The target is a Fis family transcriptional regulator from Burkholderiaceae, possibly a single domain of it.

Target sequence: MTLPPSPEVAAELALPYHLILEVLRTGCGSEDHIASMTQLTVKTMLVGESSGLKLEQRVFRDAREGIVRCRRSGRCTGTWMIDRRAYESLCEVLATYERQLRRAPFYLFMLAEEDVTALIGHRSSRFEGR

Starting minibinder: MDLEEIAGLEDPRERARALLEFGERDYPDHPELAEEAARDAIEDVEAAAGESEAEAARVRREAVQEFRVRLFAAEYPDLVRILRGEPD

In silico complex, binder last:
């Protein structure tokens, strides 16, 4: 569990995000595509906190703002396209994620997946009470 | 110290201090969440008395995960709404 994923597994984990980013760049995407890039951005930030291979604050901020702009535009117009600045920052997020996949222990990616799952849909009984 | 390392600290006072430091460093706008997590770490030791080390470790990992999820949701509610498909 202290080893990074194999190169084959790392490629499988990263490939969908490359495809999603291209779809969003061309305006052929959907709300699901921007949600997937949001998951990537969040996972990269979380793995960065846990591994020390941190996502730059500027990159995270620009990606976050670009995601919000794209989502607003998509909901208003039906066209889910990211602008150049958002595209560049999301490329940097993905590049950071790929560096993490090569060097960070595999279990950190599994923990980040669990955290994203908890954020998405399971306001479980574990969050009740306060 | 990162949250995984914090979950590995068996001494509840050491863990509580690390939780406060983590919150102050990475999520300074939400000190009440770090204070609650630190208090819970100390109080939960009494509840876990007599359990196996494996069970105690599981409880610590779950507490740290809950803390991280709550911190993230408090700091980045816009991203959480997007993840959930909710309106702004």
């Amino acid at each position: 569990m202290t080893l990074p994923p194999s190169p084959e597994v790392a490629a499988e984990l990263a490939l969908p995000y490359h495809l999603i980013l291209e779809v969003l760049r061309t305006g052929c995407g959907s709300e699901d595509h921007i949600a997937s890039m949001t998951q990537l951005t969040v996972k990269t930030m979380l793995v960065g906190e846990s591994s020390g291979l941190k996502l730059e604050q500027r990159v995270f901020r620009d990606a976050r703002e670009g995601i919000v702009r794209c989502r607003r535009s998509g909901r208003c117009t039906g066209t889910w396209m990211i602008d150049r600045r958002a595209y560049e920052s999301l490329c940097e997020v993905l590049a950071t994620y790929e560096r993490q996949l090569r060097r960070a222990p595999f279990y950190l990616f599994m923990l980040a997946e669990e955290d994203v799952t908890a954020l998405i849909g399971h306001r479980s009984s574990r969050f009740e009470g306060r | 110290m990162d949250l995984e390392e914090i979950a590995g600290l068996e001494d509840p006072r050491e863990r509580a201090r690390a939780l406060l430091e983590f919150g102050e460093r990475d999520y300074p706008d939400h000190p009440e969440l770090a204070e609650e997590a630190a208090r819970d770490a100390i109080e939960d030791v009494e509840a876990a008395a007599g359990e196996s080390e494996a069970e105690a470790a599981r409880v610590r990992r779950e507490a740290v995960q809950e803390f991280r999820v709550r911190l993230f949701a408090a700091e980045y509610p816009d991203l959480v709404r997007i993840l959930r498909g909710e309106p702004d």

All structures and binding changes here were computed by a model that assessed predicted interfaces, and none was measured.

The model suggested that E66D, I82V, R84F and D88H lowered affinity relative to the starting design. Binder Arg84, in helix 5, had hydrogen-bonded to the backbone of target Leu119, which a phenyl ring cannot do. Phe84 lay against target Glu31, Ala35 and Arg123 instead. The shorter Asp66 no longer reached target Phe127, Val82 traded target Val68 for Ile34, and His88 replaced a salt bridge to target Arg71 with a hydrogen bond to Ser36. The pose shifted, and the starting design remained the current lead.

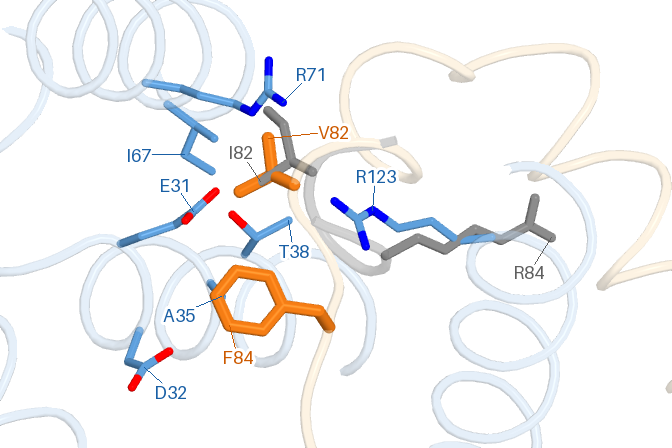
I82V and R84F near target Glu31, Thr38, Ile67 and Arg123, with old side chains in gray, new ones in orange and target residues in blue. Dashes in these pictures mark polar contacts in a single prediction; the text follows the consensus of the predictions, so the two can differ.

E66K, Y76F and D78L were predicted to leave the binder holding the target less tightly. Binder Asp78, in helix 5, had paired with target Arg64, whereas the uncharged Leu78 only touched target Val68. Phe76 kept the tyrosine's packing on target Phe60 and Arg64, while Lys66 lost target Phe127. The missing salt bridge was a plausible cost, and the edits were dropped.

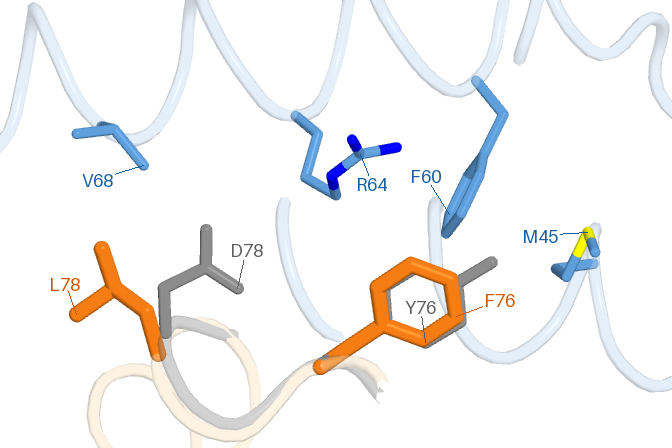
Y76F and D78L beside target Phe60, Arg64 and Val68.

When D2E, E36R, A63F and L83Y were modeled, the complex was strongly destabilized and had no reliable pose. Of the replaced binder residues, only Leu83 in helix 5 had made substantial contact, fitting among target Thr38, Gln39 and Leu119. A tyrosine may have been too bulky there, although the other edits could have disturbed the binder itself. The current lead stayed.

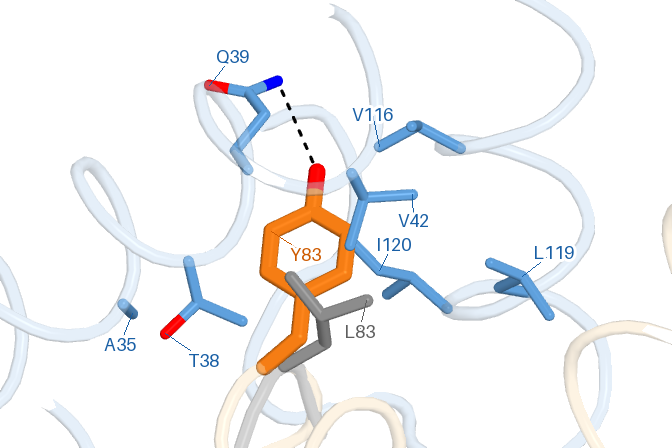
L83Y with target Thr38, Gln39 and Leu119.

Under Q65R, R68F, V69I and I82V, predicted affinity went up. In binder helix 4, Arg65 turned a hydrogen bond with target Asp115 into a salt bridge and also reached target Ser50 and Leu111. Phe68 gave up the old arginine's bonds to target Ser50 and Asp115 and rested on Leu46 and Glu49, so the pairing with that aspartate effectively moved along the helix.

Binder Ile69 stayed on target Asp115 and Leu119, Val82 lost target Val68, and the backbone of binder Leu3 gained a hydrogen bond to that of target Glu49. No edit could be credited alone, and all four passed into the current lead.

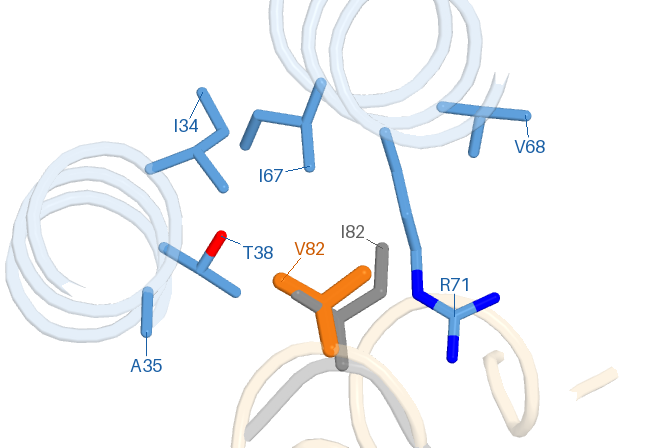
I82V among target Thr38, Ile67, Val68 and Arg71.

According to the model, A7M, I69A, G85E and P87N reduced affinity. Binder Ile69 had covered target Asp115 and Leu119, but alanine only grazed the leucine. In the binder's tail, Glu85 brought a negative charge near target Glu31 and Asp32, and either change could have hurt. Asn87 gained a hydrogen bond to target Arg75, and Met7 made no lasting contact. The pose moved, and the variant was set aside.

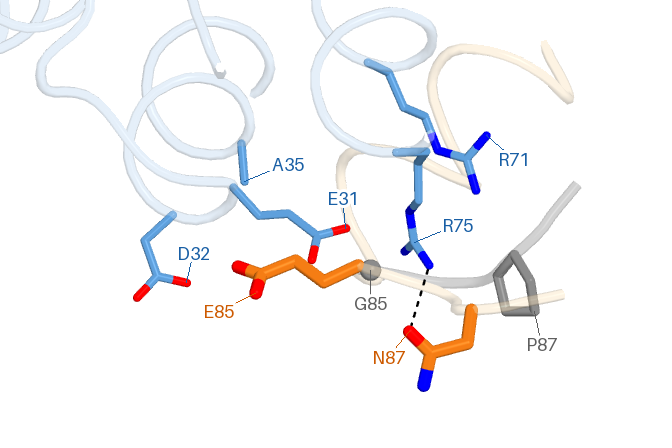
G85E and P87N near target Glu31, Asp32 and Arg75.

E4F, F68R and D88N were expected to make binding much weaker. Binder Glu4, in helix 1, had hydrogen-bonded to target Tyr107 and packed on Ser50 and Leu108, while Phe4 merely touched the tyrosine. Neutral Asn88 lost the salt bridge to target Arg71. Arg68 recovered its bonds to target Ser50 and Asp115, but binder Asp2 and Leu3 lost contacts, suggesting a loosened N-terminus. None of the edits was kept.

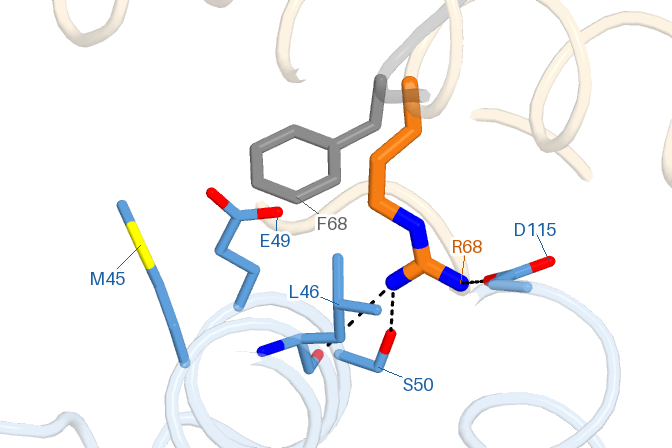
F68R with target Leu46, Glu49, Ser50 and Asp115.

With L3F, V80I and R84E modeled, the complex was greatly destabilized. Binder Phe3 still touched target Glu49 but lacked the leucine's backbone hydrogen bond. Glu84 formed a salt bridge with target Arg123, yet a carboxylate could not donate the hydrogen bonds that arginine had made to the backbone of target Leu119 and Ile120. These losses apparently outweighed both the new charge pair and closer packing of Ile80 on target Leu119. The current lead was retained.

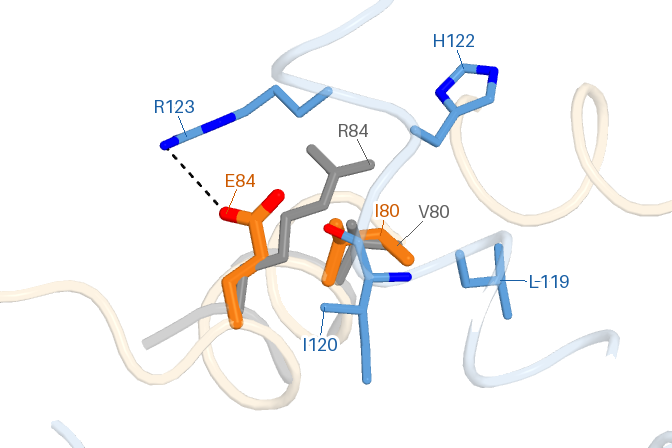
R84E and V80I beside target Leu119, Ile120 and Arg123.

Under D26N, I69V and V82I, computed affinity held roughly steady. Asn26 removed a negative charge from binder helix 2 near target Glu49. Val69 kept the packing on target Asp115 and Leu119, and Ile82 stayed on target Thr38 and Arg71, though not Ile67. The two branched side chains seemed nearly interchangeable at these positions, unless opposing effects canceled. The current lead did not change.

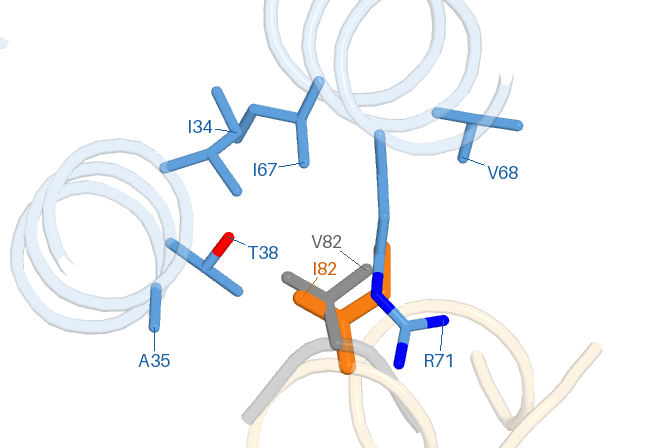
V82I near target Thr38, Ile67 and Arg71.

The model indicated that D2A, E66K, Y76L and R84Q left affinity far lower. Binder Ala2 only brushed target Ser50 and Ser51, where aspartate had packed. Leu76 still met target Phe60 and Arg64, but nearby binder Phe72 came off that phenylalanine. Gln84 kept the backbone bond to target Leu119 and lost the one to Ile120, while position 66 remained out of contact. These modest changes did not fully explain so large a drop, and the variant was discarded.

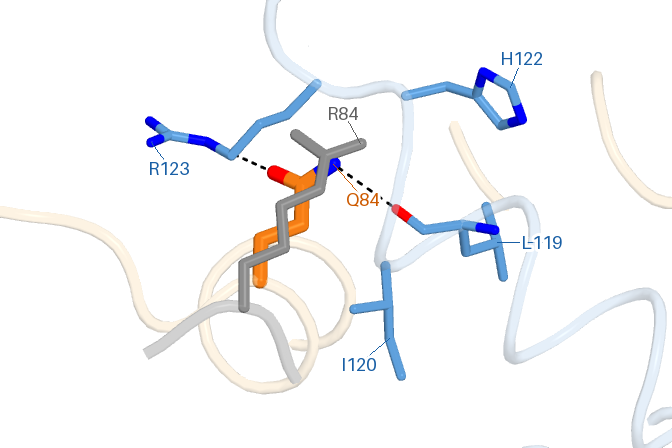
R84Q with target Leu119 and Ile120.

R65H, E66Q and F68K were predicted to loosen the binder's hold. Binder His65 offered target Asp115 only a hydrogen bond, without the arginine's reach to target Ser50 and Leu111. Lys68 took over the salt bridge but left target Leu46 and Glu49, and Gln66 had no stable partner. Supplying the charge from position 68 seemed a poor exchange, especially as the binder's N-terminus also lost contacts. The current lead stood.

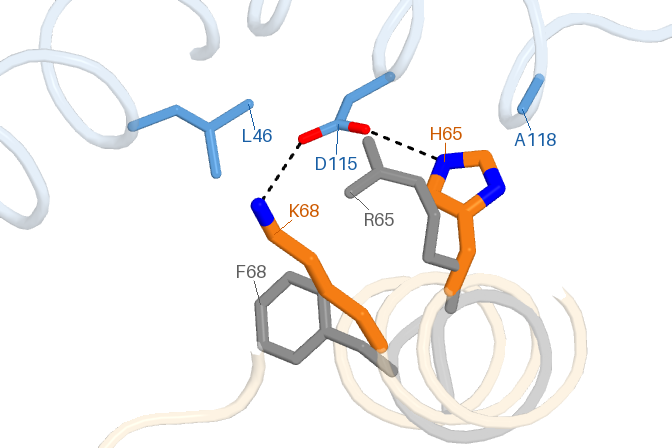
R65H and F68K near target Leu46 and Asp115, with the old binder overlaid on the new pose.

Modeling R61V, Y76F and R84H gave a less stable complex. Binder Phe76 preserved the packing on target Phe60 and Arg64, and His84 bonded to the backbone of target Leu119, Ile120 and His122. Arg61, in helix 4, had only skimmed target Tyr107 and Leu111, but in the variant Val61 fell out of contact and binder Glu4 lost its packing on target Ser50, Tyr107 and Leu108. That indirect loss may have mattered most. The edits were not adopted.

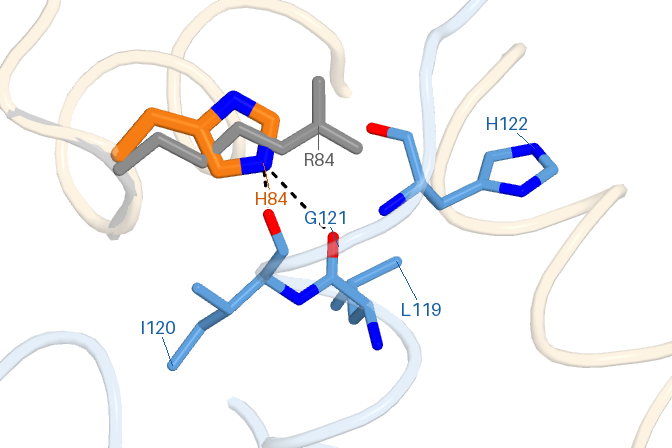
R84H beside target Leu119, Ile120 and His122.

Under D2E, F72L and E86I, predicted affinity fell. Binder Phe72, in helix 4, had spanned target Val42, Phe60 and Leu119, whereas leucine reached only Leu46, probably leaving this hydrophobic patch underfilled. The longer Glu2 found a salt bridge to target Lys54 but also approached the like-charged Glu49. Ile86 kept a backbone bond to target Arg71 and lost the one to Arg75. The current lead was unchanged.

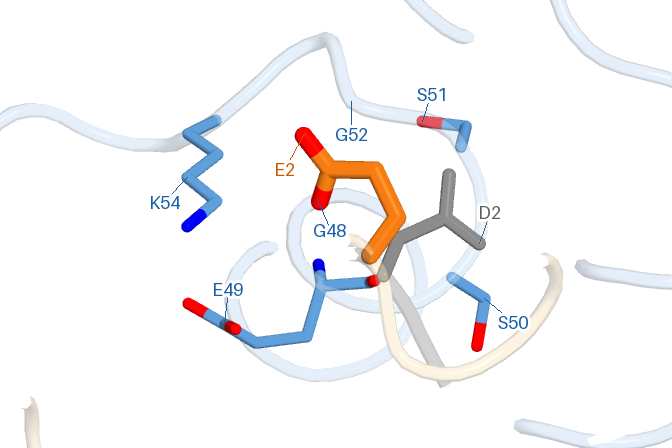
D2E near target Glu49, Ser50, Gly52 and Lys54.

The model suggested that A16L, F68Q and V82I raised affinity. Binder Gln68 kept the packing on target Leu46 and added hydrogen bonds to that residue's backbone and to target Glu49. An amide seemed well suited to this partly polar spot, where a phenyl ring could only pack. Ile82 regained target Val68, and binder Glu4 and Tyr27 gained hydrogen bonds to target Ser50 and Glu49, respectively.

Leu16, in binder helix 2, made no steady contact, so any contribution was presumably indirect. V82I had also appeared in a neutral variant, which made Gln68 the likelier cause without proving it. All three edits were carried into the current lead.

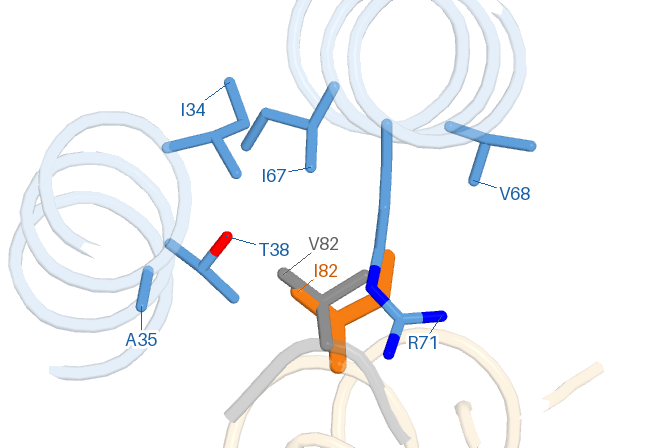
V82I with target Thr38, Ile67, Val68 and Arg71.

R65F, I69L, D78I and L79H were expected to weaken binding severely, and the model could not place the binder with confidence. The edits removed the charges that paired binder Arg65 with target Glu114 and Asp115, and binder Asp78 with target Arg64. They also reshaped position 69 over target Leu119 and put a polar ring where binder Leu79 had nestled among target Thr38, Val42 and Phe60. Any of these could have contributed, and none was kept.

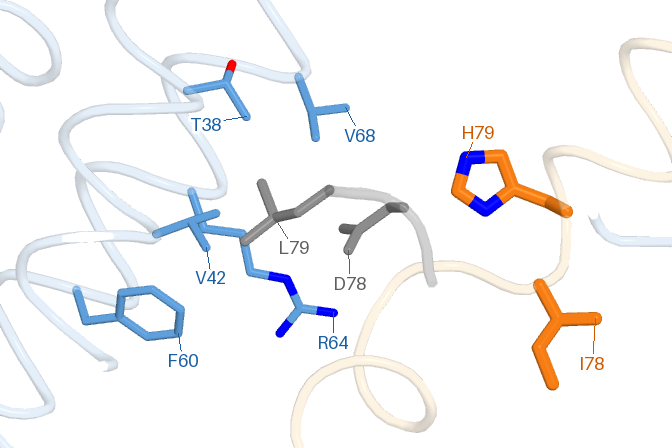
L79H and D78I near target Thr38, Val42, Phe60 and Arg64, with the variant overlaid on the earlier design's pose.

When D2S, A73I and R84K were modeled, the stability of the complex was essentially unaffected. Binder Ser2 hydrogen-bonded to the backbone of target Ser50, and the larger Ile73 in helix 4 reached target Leu119 and Phe127. Lys84 lost the backbone bond to target Leu119 and lay against His122. Gains and losses may have balanced, and the current lead stayed in place.

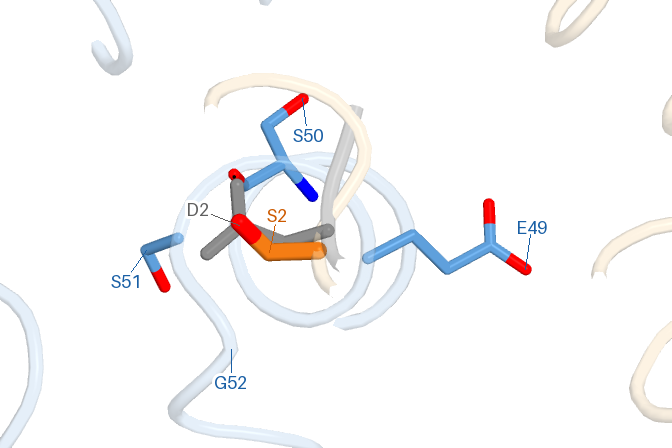
D2S beside target Ser50 and Ser51.

Under Y27F, R65Y and L79M, computed affinity dropped sharply. Lacking a hydroxyl, binder loop residue Phe27 lost the hydrogen bond to target Glu49 and came away from the target. Tyr65 retained packing on target Leu111 and bonded to Ser50, but could not form salt bridges with Glu114 and Asp115. Met79 kept the leucine's partners and added target Thr41, so the lost polar interactions were the likelier cause. The variant was rejected.

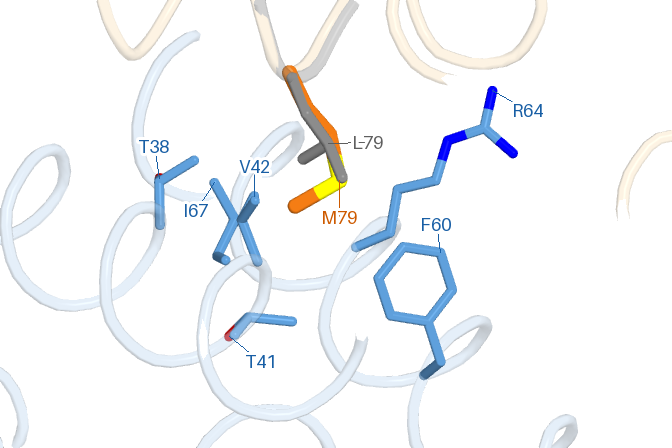
L79M among target Thr38, Thr41, Val42 and Phe60.

In the model, Y27Q, F72I and D78W left affinity far lower, with no dependable pose. Binder Phe72 had contacted target Val42, Met45, Leu46, Phe60 and Leu119, a broad surface that isoleucine, like leucine earlier, was probably too small to cover. The variant also gave up the tyrosine that bonded to target Glu49 and the aspartate that paired with target Arg64. The current lead was kept.

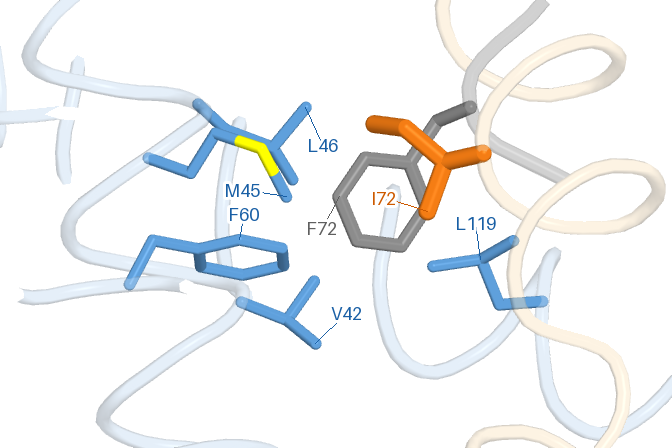
F72I with target Val42, Met45, Leu46, Phe60 and Leu119.

R25Y, I82W and R84L were predicted to leave the binder far less tightly bound. Binder Trp82 reached target Arg64 but lost Arg71, perhaps because the large ring could not sit as isoleucine had. Leu84 still packed on target Ile120 but had no side-chain donor for the backbone of Leu119. Tyr25, in helix 2, removed a positive charge near target Lys54, evidently without compensating. These edits were left out.

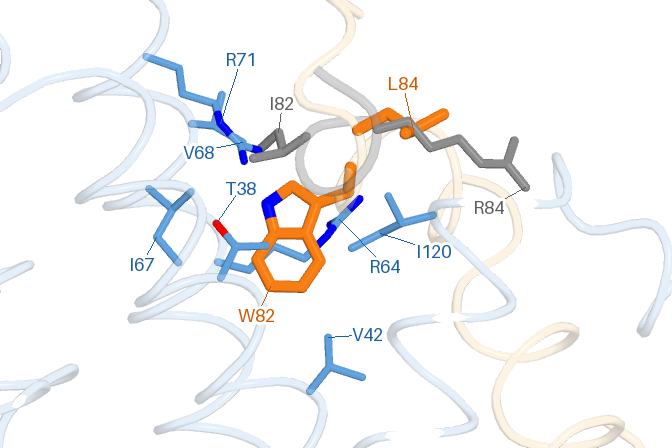
I82W and R84L near target Arg64, Ile67, Arg71 and Ile120.

Once Y76H, D78E and L79Y were modeled, the complex was heavily destabilized. Binder His76 moved from target Phe60 and Arg64 to Met45, and the bulkier Tyr79 also lost target Phe60. Glu78 kept its negative charge but no longer paired with target Arg64, suggesting that side-chain length or the fit of its neighbors mattered too. The current lead remained.

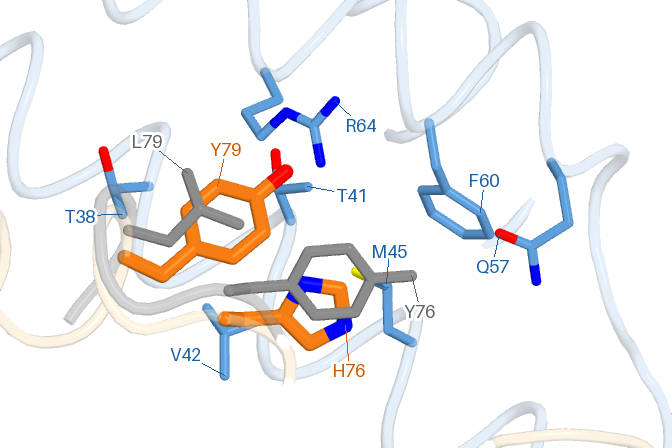
L79Y and Y76H with target Val42, Met45, Phe60 and Arg64.

The best design overall came from the A16L, F68Q and V82I variant and differed from the start by A16L, Q65R, R68Q and V69I. Its predicted binding was far better than that of the starting design, and its interface was modeled with confidence.

Final sequence: MDLEEIAGLEDPRERLRALLEFGERDYPDHPELAEEAARDAIEDVEAAAGESEAEAARVRREAVREFQIRLFAAEYPDLVRILRGEPD

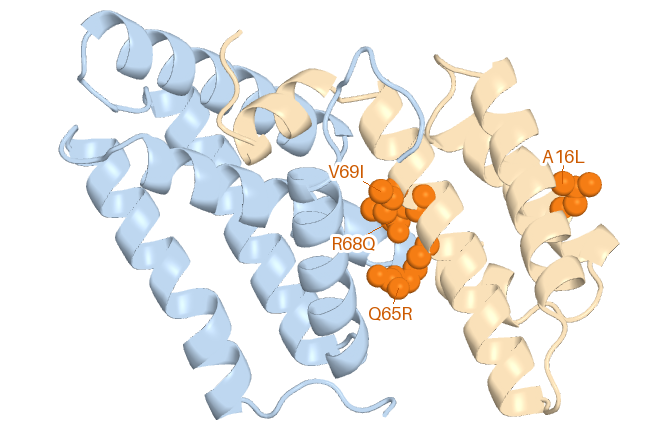
The whole final complex, with the target in pale blue, the binder in pale orange and side chains that differ from the start as orange spheres.

The predictions favored a closely fitted hydrophobic center on binder helices 4 and 5 and the loop between them. Phe72 covered target Val42, Met45, Leu46, Phe60 and Leu119, with Tyr76 and Leu79 sharing target Phe60 and Arg64. Leu83 fitted by target Thr38 and Gln39, and isoleucine or valine suited binder positions 69 and 82.

Around that center, the model preferred specific polar partners: binder Arg65 for target Glu114 and Asp115, Asp78 for target Arg64, and Gln68 and Tyr27 for target Glu49. It also favored binder Glu4 against target Tyr107, an N-terminal backbone bonded to target Glu49 and Ser50, and generally a hydrogen-bond donor at binder position 84 facing the backbone of target Leu119.

The predictions argued against shrinking binder position 72, alanine at 69, aromatic rings at 79, 82 or 83, an acid at 85, and losing the charge at 65 or 78. Because every variant combined several edits, each of these preferences remained an inference.